Researcher: The target is an archaeal YcfA family protein: MWTALSKIPLLSALKVIKTLSAFGYEPIRRTGSHIHLLHPETKRLVTVQNHPGIAIGTLISILIQADIERKDFLSHLK
The starting nanobody is: EVQLVESGGGLVQPGRSLTLSCAASGFTISNDVMGWYRQAPGKQRELVAAIYGSRSAYADSVKGRFTISRDNAKNSIYLQMNSLRPEDTALYYCARLDSETVSEEDFVWGQGTQVTVSS

Predicted complex (target, then binder):
Amino acid sequence: MWTALSKIPLLSALKVIKTLSAFGYEPIRRTGSHIHLLHPETKRLVTVQNHPGIAIGTLISILIQADIERKDFLSHLK
Amino acid sequence: EVQLVESGGGLVQPGRSLTLSCAASGFTISNDVMGWYRQAPGKQRELVAAIYGSRSAYADSVKGRFTISRDNAKNSIYLQMNSLRPEDTALYYCARLDSETVSEEDFVWGQGTQVTVSS
Repeated sequence: MWTALSKIPLLSALKVIKTLSAFGYEPIRRTGSHIHLLHPETKRLVTVQNHPGIAIGTLISILIQADIERKDFLSHLK
Repeated sequence: EVQLVESGGGLVQPGRSLTLSCAASGFTISNDVMGWYRQAPGKQRELVAAIYGSRSAYADSVKGRFTISRDNAKNSIYLQMNSLRPEDTALYYCARLDSETVSEEDFVWGQGTQVTVSS
């Protein structure tokens, strides 16, 4: 259930990847600047470009593909 | 060539409804994150709604009033806008949201369709 696009701070790719690990995503492959993460149980694959500043729209795209609610993601940043 | 073409904008009174359409060509939308952005005069472009598979997400300001949908056979997405308010006045853009880029400038963008809500 994806229902809210409230304020999200600008995050580095490393911060995003670290936070995704709390939801079970594991880095499995790197292709240049792209880091591929797999959730071993759901088999969902998410790719993040290694960059210090991920645009909000890009982050939302990552979260919807990962099936992670914005509020749950944000709660793990703290 | 990859293109997105929006339609359905117009001038409407507060409380009325509009449906925006976005036809995609040059790619098949079924495996991509698609979305609607809007930009009001003097403001930054903001994400209004996004859809991926059966999942959708909405900005707080439009939740409960707007509905994003997808028709894979027509290779199109839609935005049903109900209970429109003057604050919804903006240029509305269709976009393909690429999770593998760092900048929204690198998304595929349409040219936009104007929605004006005024008494």

Modeller: Nothing here is measured in a lab; the structures and the effects are all computed predictions.

Researcher: What does D98->G do in the binder's CDR3?

Modeller: It is predicted to impair binding. D98 only grazes target T58 and S61, yet the glycine variant has no reliable placement on the target. The aspartate may help shape the loop, which a flexible glycine would do poorly.

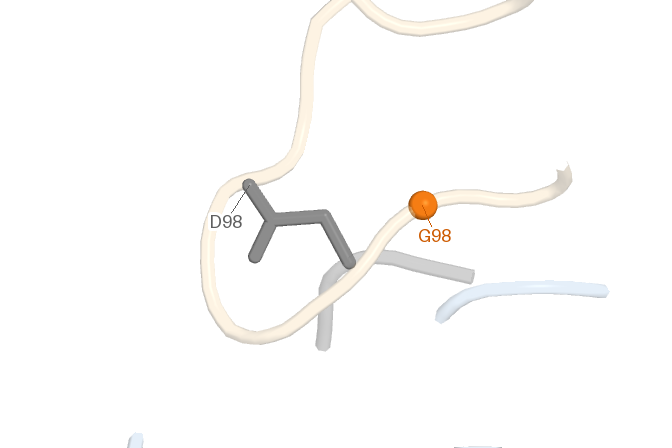
D98->G, with the old side chain gray and the new residue orange; target residues, blue in close-ups, are too distant to appear here. In every panel, a dashed line is a polar contact in that particular model; the text counts only contacts that most of the models share.

Researcher: And E104->V, further along that loop?

Modeller: Predicted affinity is lower. The glutamate lies against target A55 and G57 and hydrogen-bonds to the G57 backbone. Valine's side chain cannot make that bond, a plausible cause, though the variant's pose is uncertain.

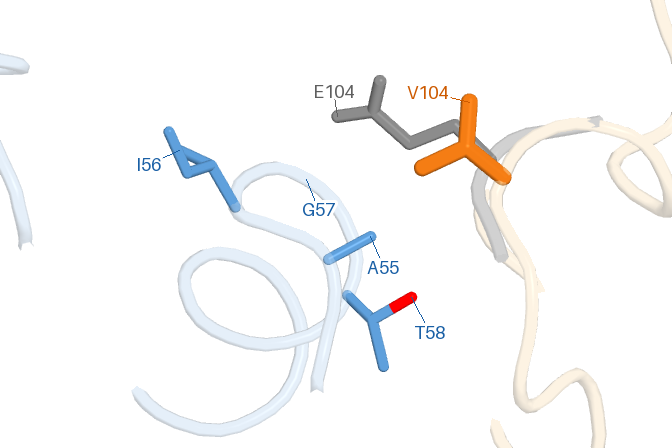
E104->V, laid onto the baseline pose beside target A55, I56, G57 and T58.

Researcher: What about Y58->A in CDR2?

Modeller: The predicted effect is negative. The tyrosine just brushes target W2, and the alanine variant cannot be placed with confidence. So marginal a contact does not explain the loss.

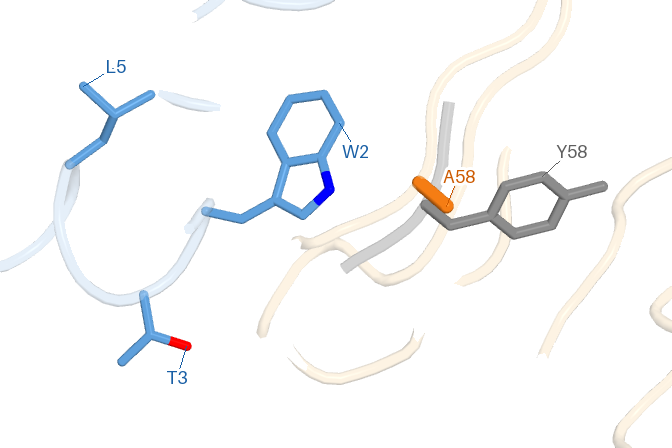
Y58->A near target W2, T3 and L5.

Researcher: Back in CDR3, how does E104->N fare?

Modeller: The modelled interaction gets weaker, again without a dependable pose. Asparagine is polar but, like valine, shorter and uncharged. Glutamate's reach or charge may be what suits the backbone at target G57, near the start of a helix.

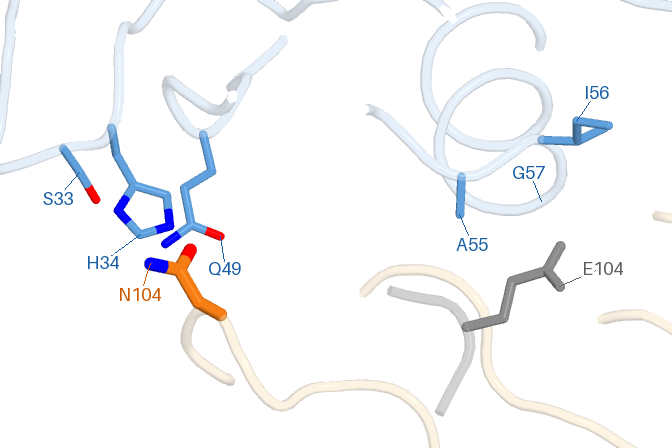
E104->N, laid onto the baseline pose near target H34, Q49, A55 and G57.

Researcher: What happens with Y52->G in CDR2?

Modeller: Predicted affinity is far higher, and this variant becomes the baseline. The tyrosine rests on target I64 and Q65, whereas glycine hardly reaches I64. Meanwhile binder R55 gains a hydrogen bond to the target's D67 backbone, contact with I68 and a salt bridge to E69. Removing the ring probably lets CDR2 settle into a better position.

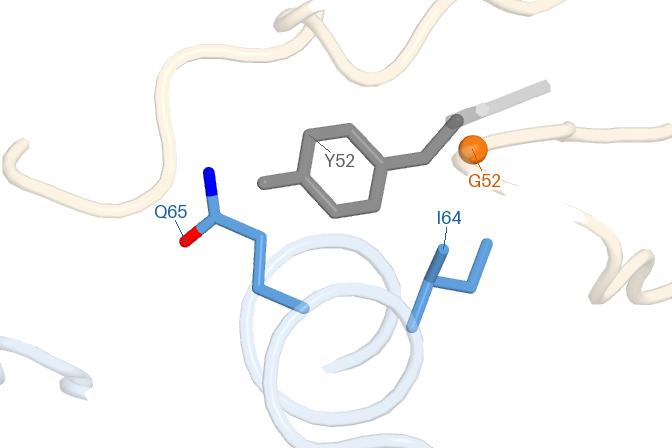
Y52->G beside target I64 and Q65.

Researcher: And T101->A in CDR3?

Modeller: The predicted effect is positive, so it joins the baseline. Both residues bond to target T58 through their backbone. Nearby, binder E100 switches from a backbone to a side-chain hydrogen bond with target H34, while binder V102 loses its backbone bond to target A55. The smaller residue may let the loop sit more comfortably.

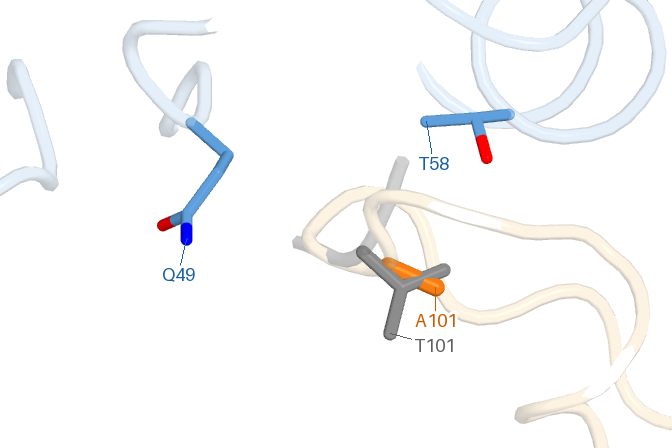
T101->A with target Q49 and T58.

Researcher: What does E100->N do next door?

Modeller: It lowers predicted affinity. Asparagine still lies against target H34 and T47 but lacks glutamate's hydrogen bond to H34, perhaps because it is too short.

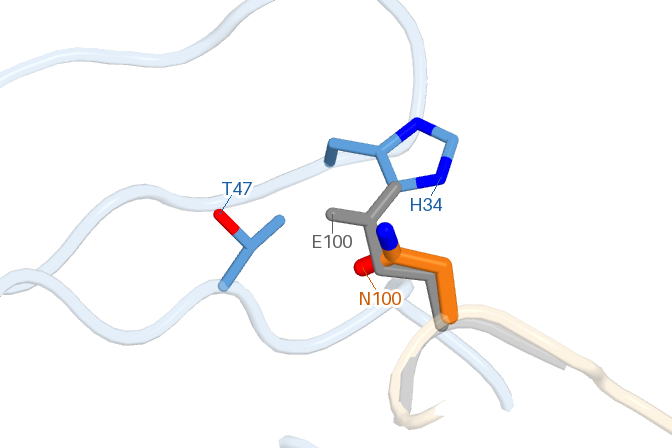
E100->N beside target H34 and T47.

Researcher: How about D98->V?

Modeller: The modelled interaction gets much weaker. Valine, like aspartate, only skims target T58 and S61, but binder E100 loses its bond to target H34 and its contact with T47. Together with the glycine result, this suggests D98 organizes CDR3 for its neighbours.

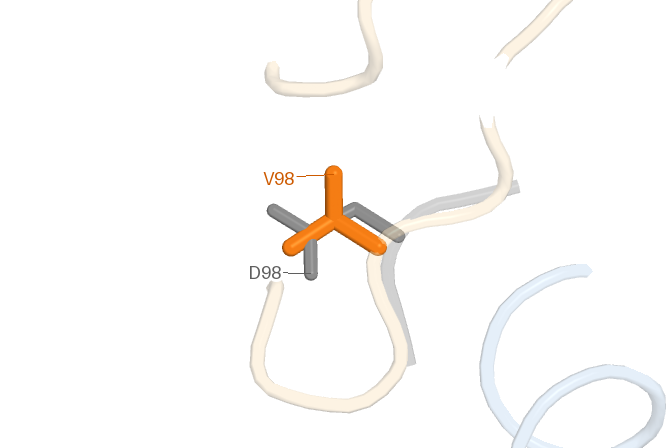
D98->V, with no target residue near enough to be drawn.

Researcher: What about S99->G, also in CDR3?

Modeller: Predicted binding is essentially unchanged, and the baseline keeps serine. Serine touches target S61 and I62 and hydrogen-bonds to Q65, while glycine makes just a backbone bond to S61. The serine side chain therefore seems dispensable.

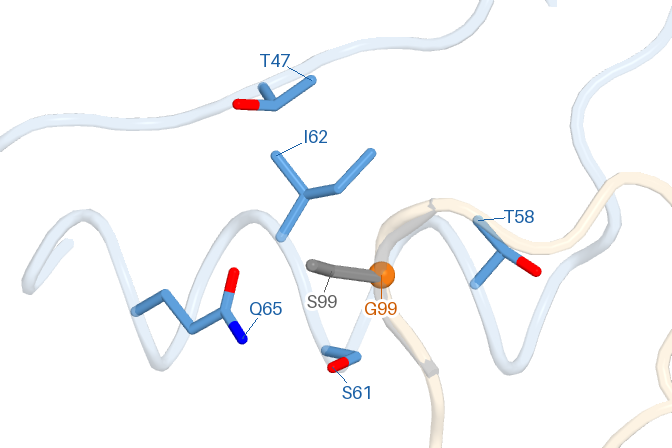
S99->G near target S61, I62 and Q65.

Researcher: And S99->K?

Modeller: That is predicted to impair binding severely. Lysine reaches target T47 and Q65 but gives up the S61 and I62 contacts and the Q65 hydrogen bond. Binder E100 also loses its bond to target H34, and framework D60 its salt bridge to target R70. The long, charged chain may push the binder out of position.

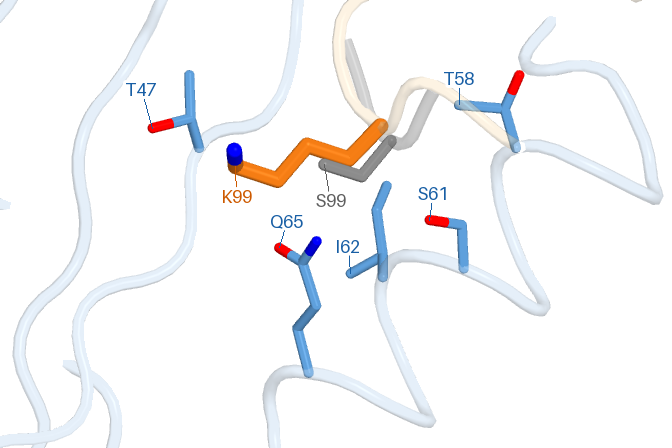
S99->K among target T47, S61, I62 and Q65.

Researcher: What does S99->Y give?

Modeller: A negative predicted effect. Tyrosine touches target T47, S61, I62 and Q65, without serine's hydrogen bond to Q65. Since glycine also lacks that bond at no clear cost, bulk is the likelier problem.

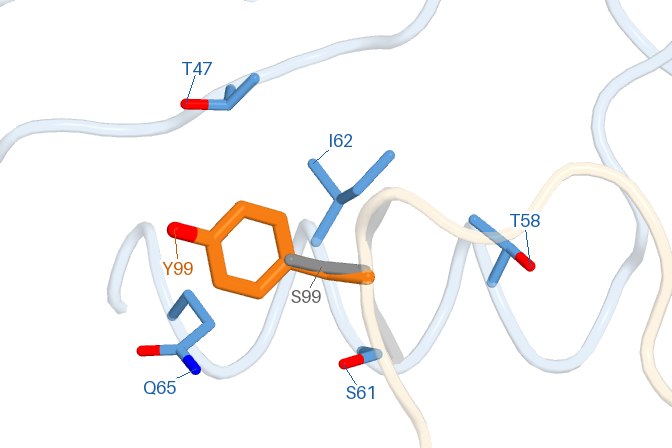
S99->Y with target T47, S61, I62 and Q65.

Researcher: In CDR2, what does R55->H do?

Modeller: Predicted affinity is much lower. Arginine stretches across target I64, D67, I68 and E69, with a salt bridge to D67 and a hydrogen bond to its backbone. Histidine touches I64 and hydrogen-bonds to D67, but forms no salt bridge. This acidic patch appears to favor a long, positive side chain.

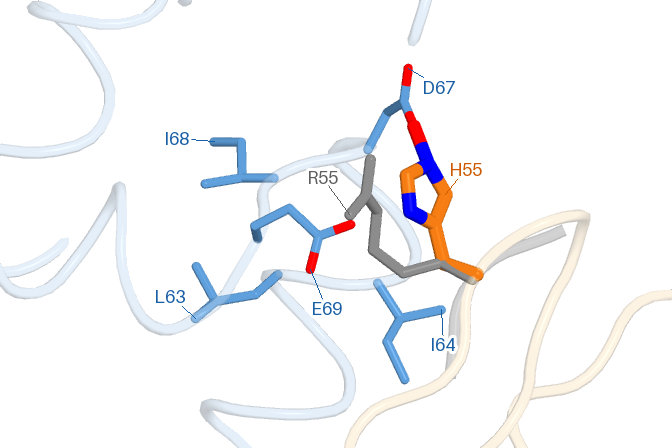
R55->H beside target I64, D67, I68 and E69.

Researcher: And A101->R in CDR3?

Modeller: The modelled interaction weakens. The backbone bond to target T58 persists, binder V102 regains its bond to target A55, and binder F107 picks up contact with T58. However, binder E100 loses its side-chain bond to target H34. Threonine gives a similar arrangement, so a small residue here may help orient E100.

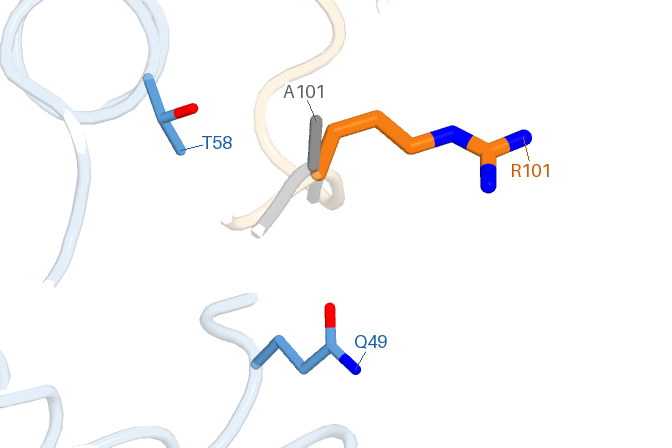
A101->R near target Q49 and T58.

Researcher: What comes of A57->D in CDR2?

Modeller: It is predicted to improve binding and is carried into the baseline. Alanine scarcely meets target I60 and I64, whereas aspartate lies against target R70 and forms a salt bridge with it. The backbone of binder Y58 also gains a hydrogen bond to R70. Matching that positive charge likely accounts for the gain.

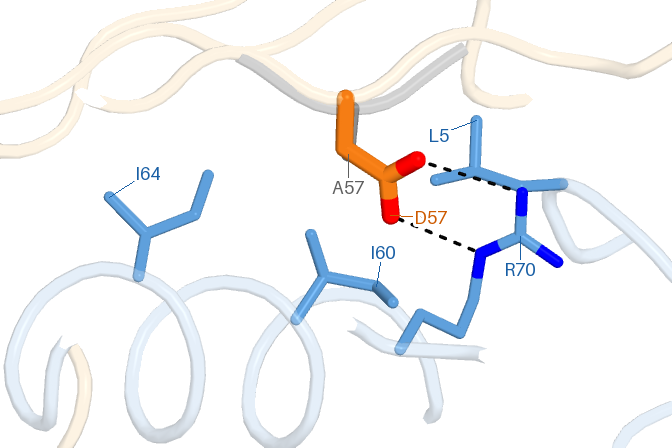
A57->D with target L5, I60, I64 and R70.

Researcher: How does F107->E, late in CDR3, compare?

Modeller: The predicted effect is strongly negative. Phenylalanine covers target G57, while glutamate finds no stable contact. Binder E104 also loses its hold on target A55 and G57, hydrogen bond included. Glycine leaves a flat surface that probably suits a ring, and the new charge may repel E104.

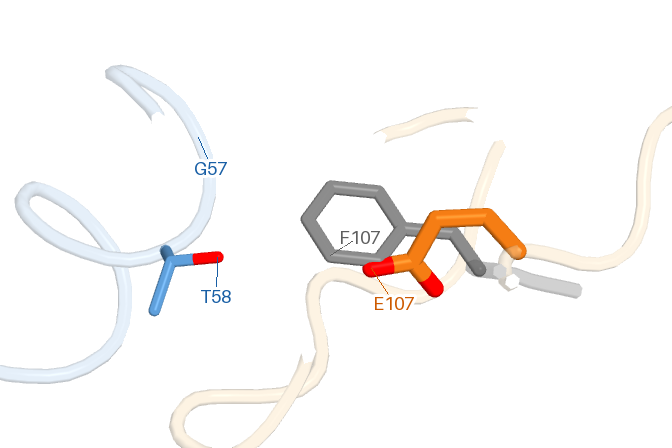
F107->E beside target G57 and T58.

Researcher: What about V33->I in CDR1?

Modeller: Predicted affinity drops. Both side chains sit against target S61, I64 and Q65. Binder L97 trades its backbone bond to target S61 for simple packing, and binder R55 gains a salt bridge to target E69. The extra carbon may crowd the helix, but these mixed changes give no clear explanation.

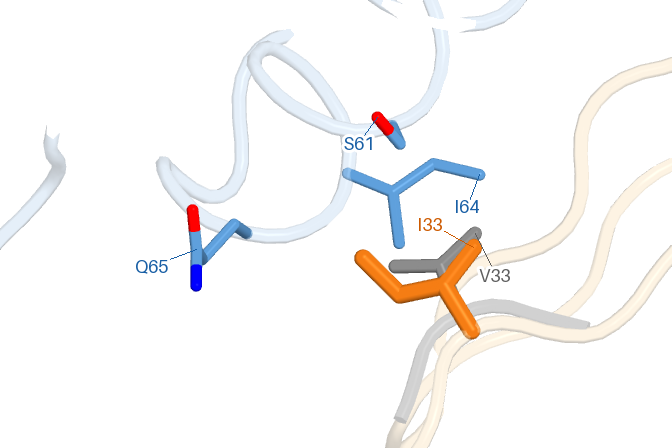
V33->I near target S61, I64 and Q65.

Researcher: And the CDR3 charge reversal E105->R?

Modeller: The predicted effect is neutral, so the baseline stands. Neither residue keeps a lasting contact with the target, which probably explains the tolerance.

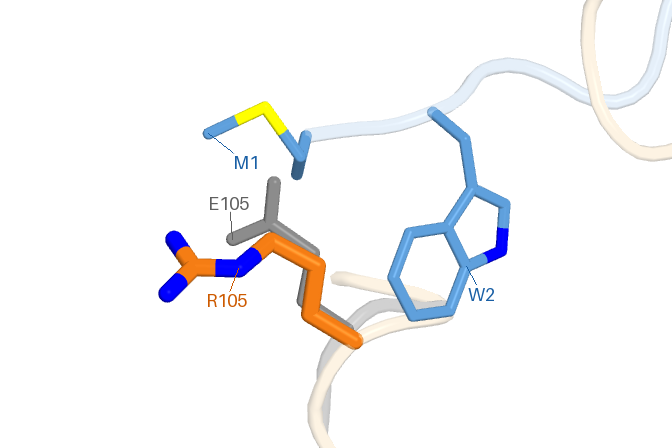
E105->R with target M1 and W2.

Researcher: What does S99->I do?

Modeller: This substitution is predicted to impair binding. Isoleucine touches target I62 and Q65 but loses serine's hydrogen bonds to S61 and Q65, and binder E100 comes away from target H34 and T47. As with lysine and tyrosine, there seems to be too little room.

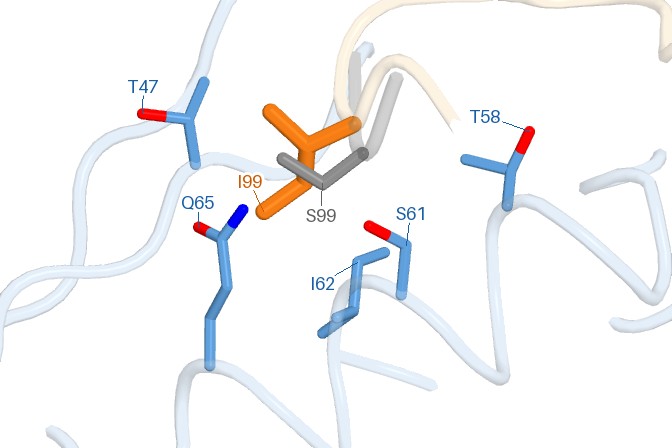
S99->I among target T47, S61, I62 and Q65.

Researcher: Which variant ranks highest overall?

Modeller: Y52->G/A57->D/T101->A, with a confidently modelled interface and predicted binding far better than the start: EVQLVESGGGLVQPGRSLTLSCAASGFTISNDVMGWYRQAPGKQRELVAAIGGSRSDYADSVKGRFTISRDNAKNSIYLQMNSLRPEDTALYYCARLDSEAVSEEDFVWGQGTQVTVSS

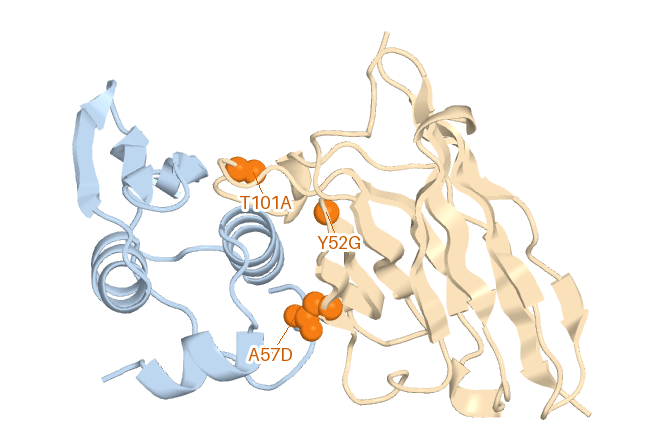
The final complex, with the target pale blue, the binder pale orange and side chains that differ from the start as orange spheres.

Researcher: So what does this target want from a binder?

Modeller: The predictions favor a close fit along the target helix from I56 to Q65, with polar anchors at both ends. At one end, binder R55 supplies a long positive side chain for target D67, while acidic binder D57 and D60 pair with target R70. At the other, binder E104 bonds to the target's G57 backbone beside the aromatic ring of binder F107. Binder E100 reaches target H34, and binder V33 provides compact hydrophobic contact with the helix.

They also favor small residues at binder positions 52, 99 and 101, and keeping binder D98 and Y58, whose side chains contribute little direct contact. They disfavor added bulk at those small positions or at 33, shorter uncharged replacements for R55, E100 or E104, and an acid in place of F107.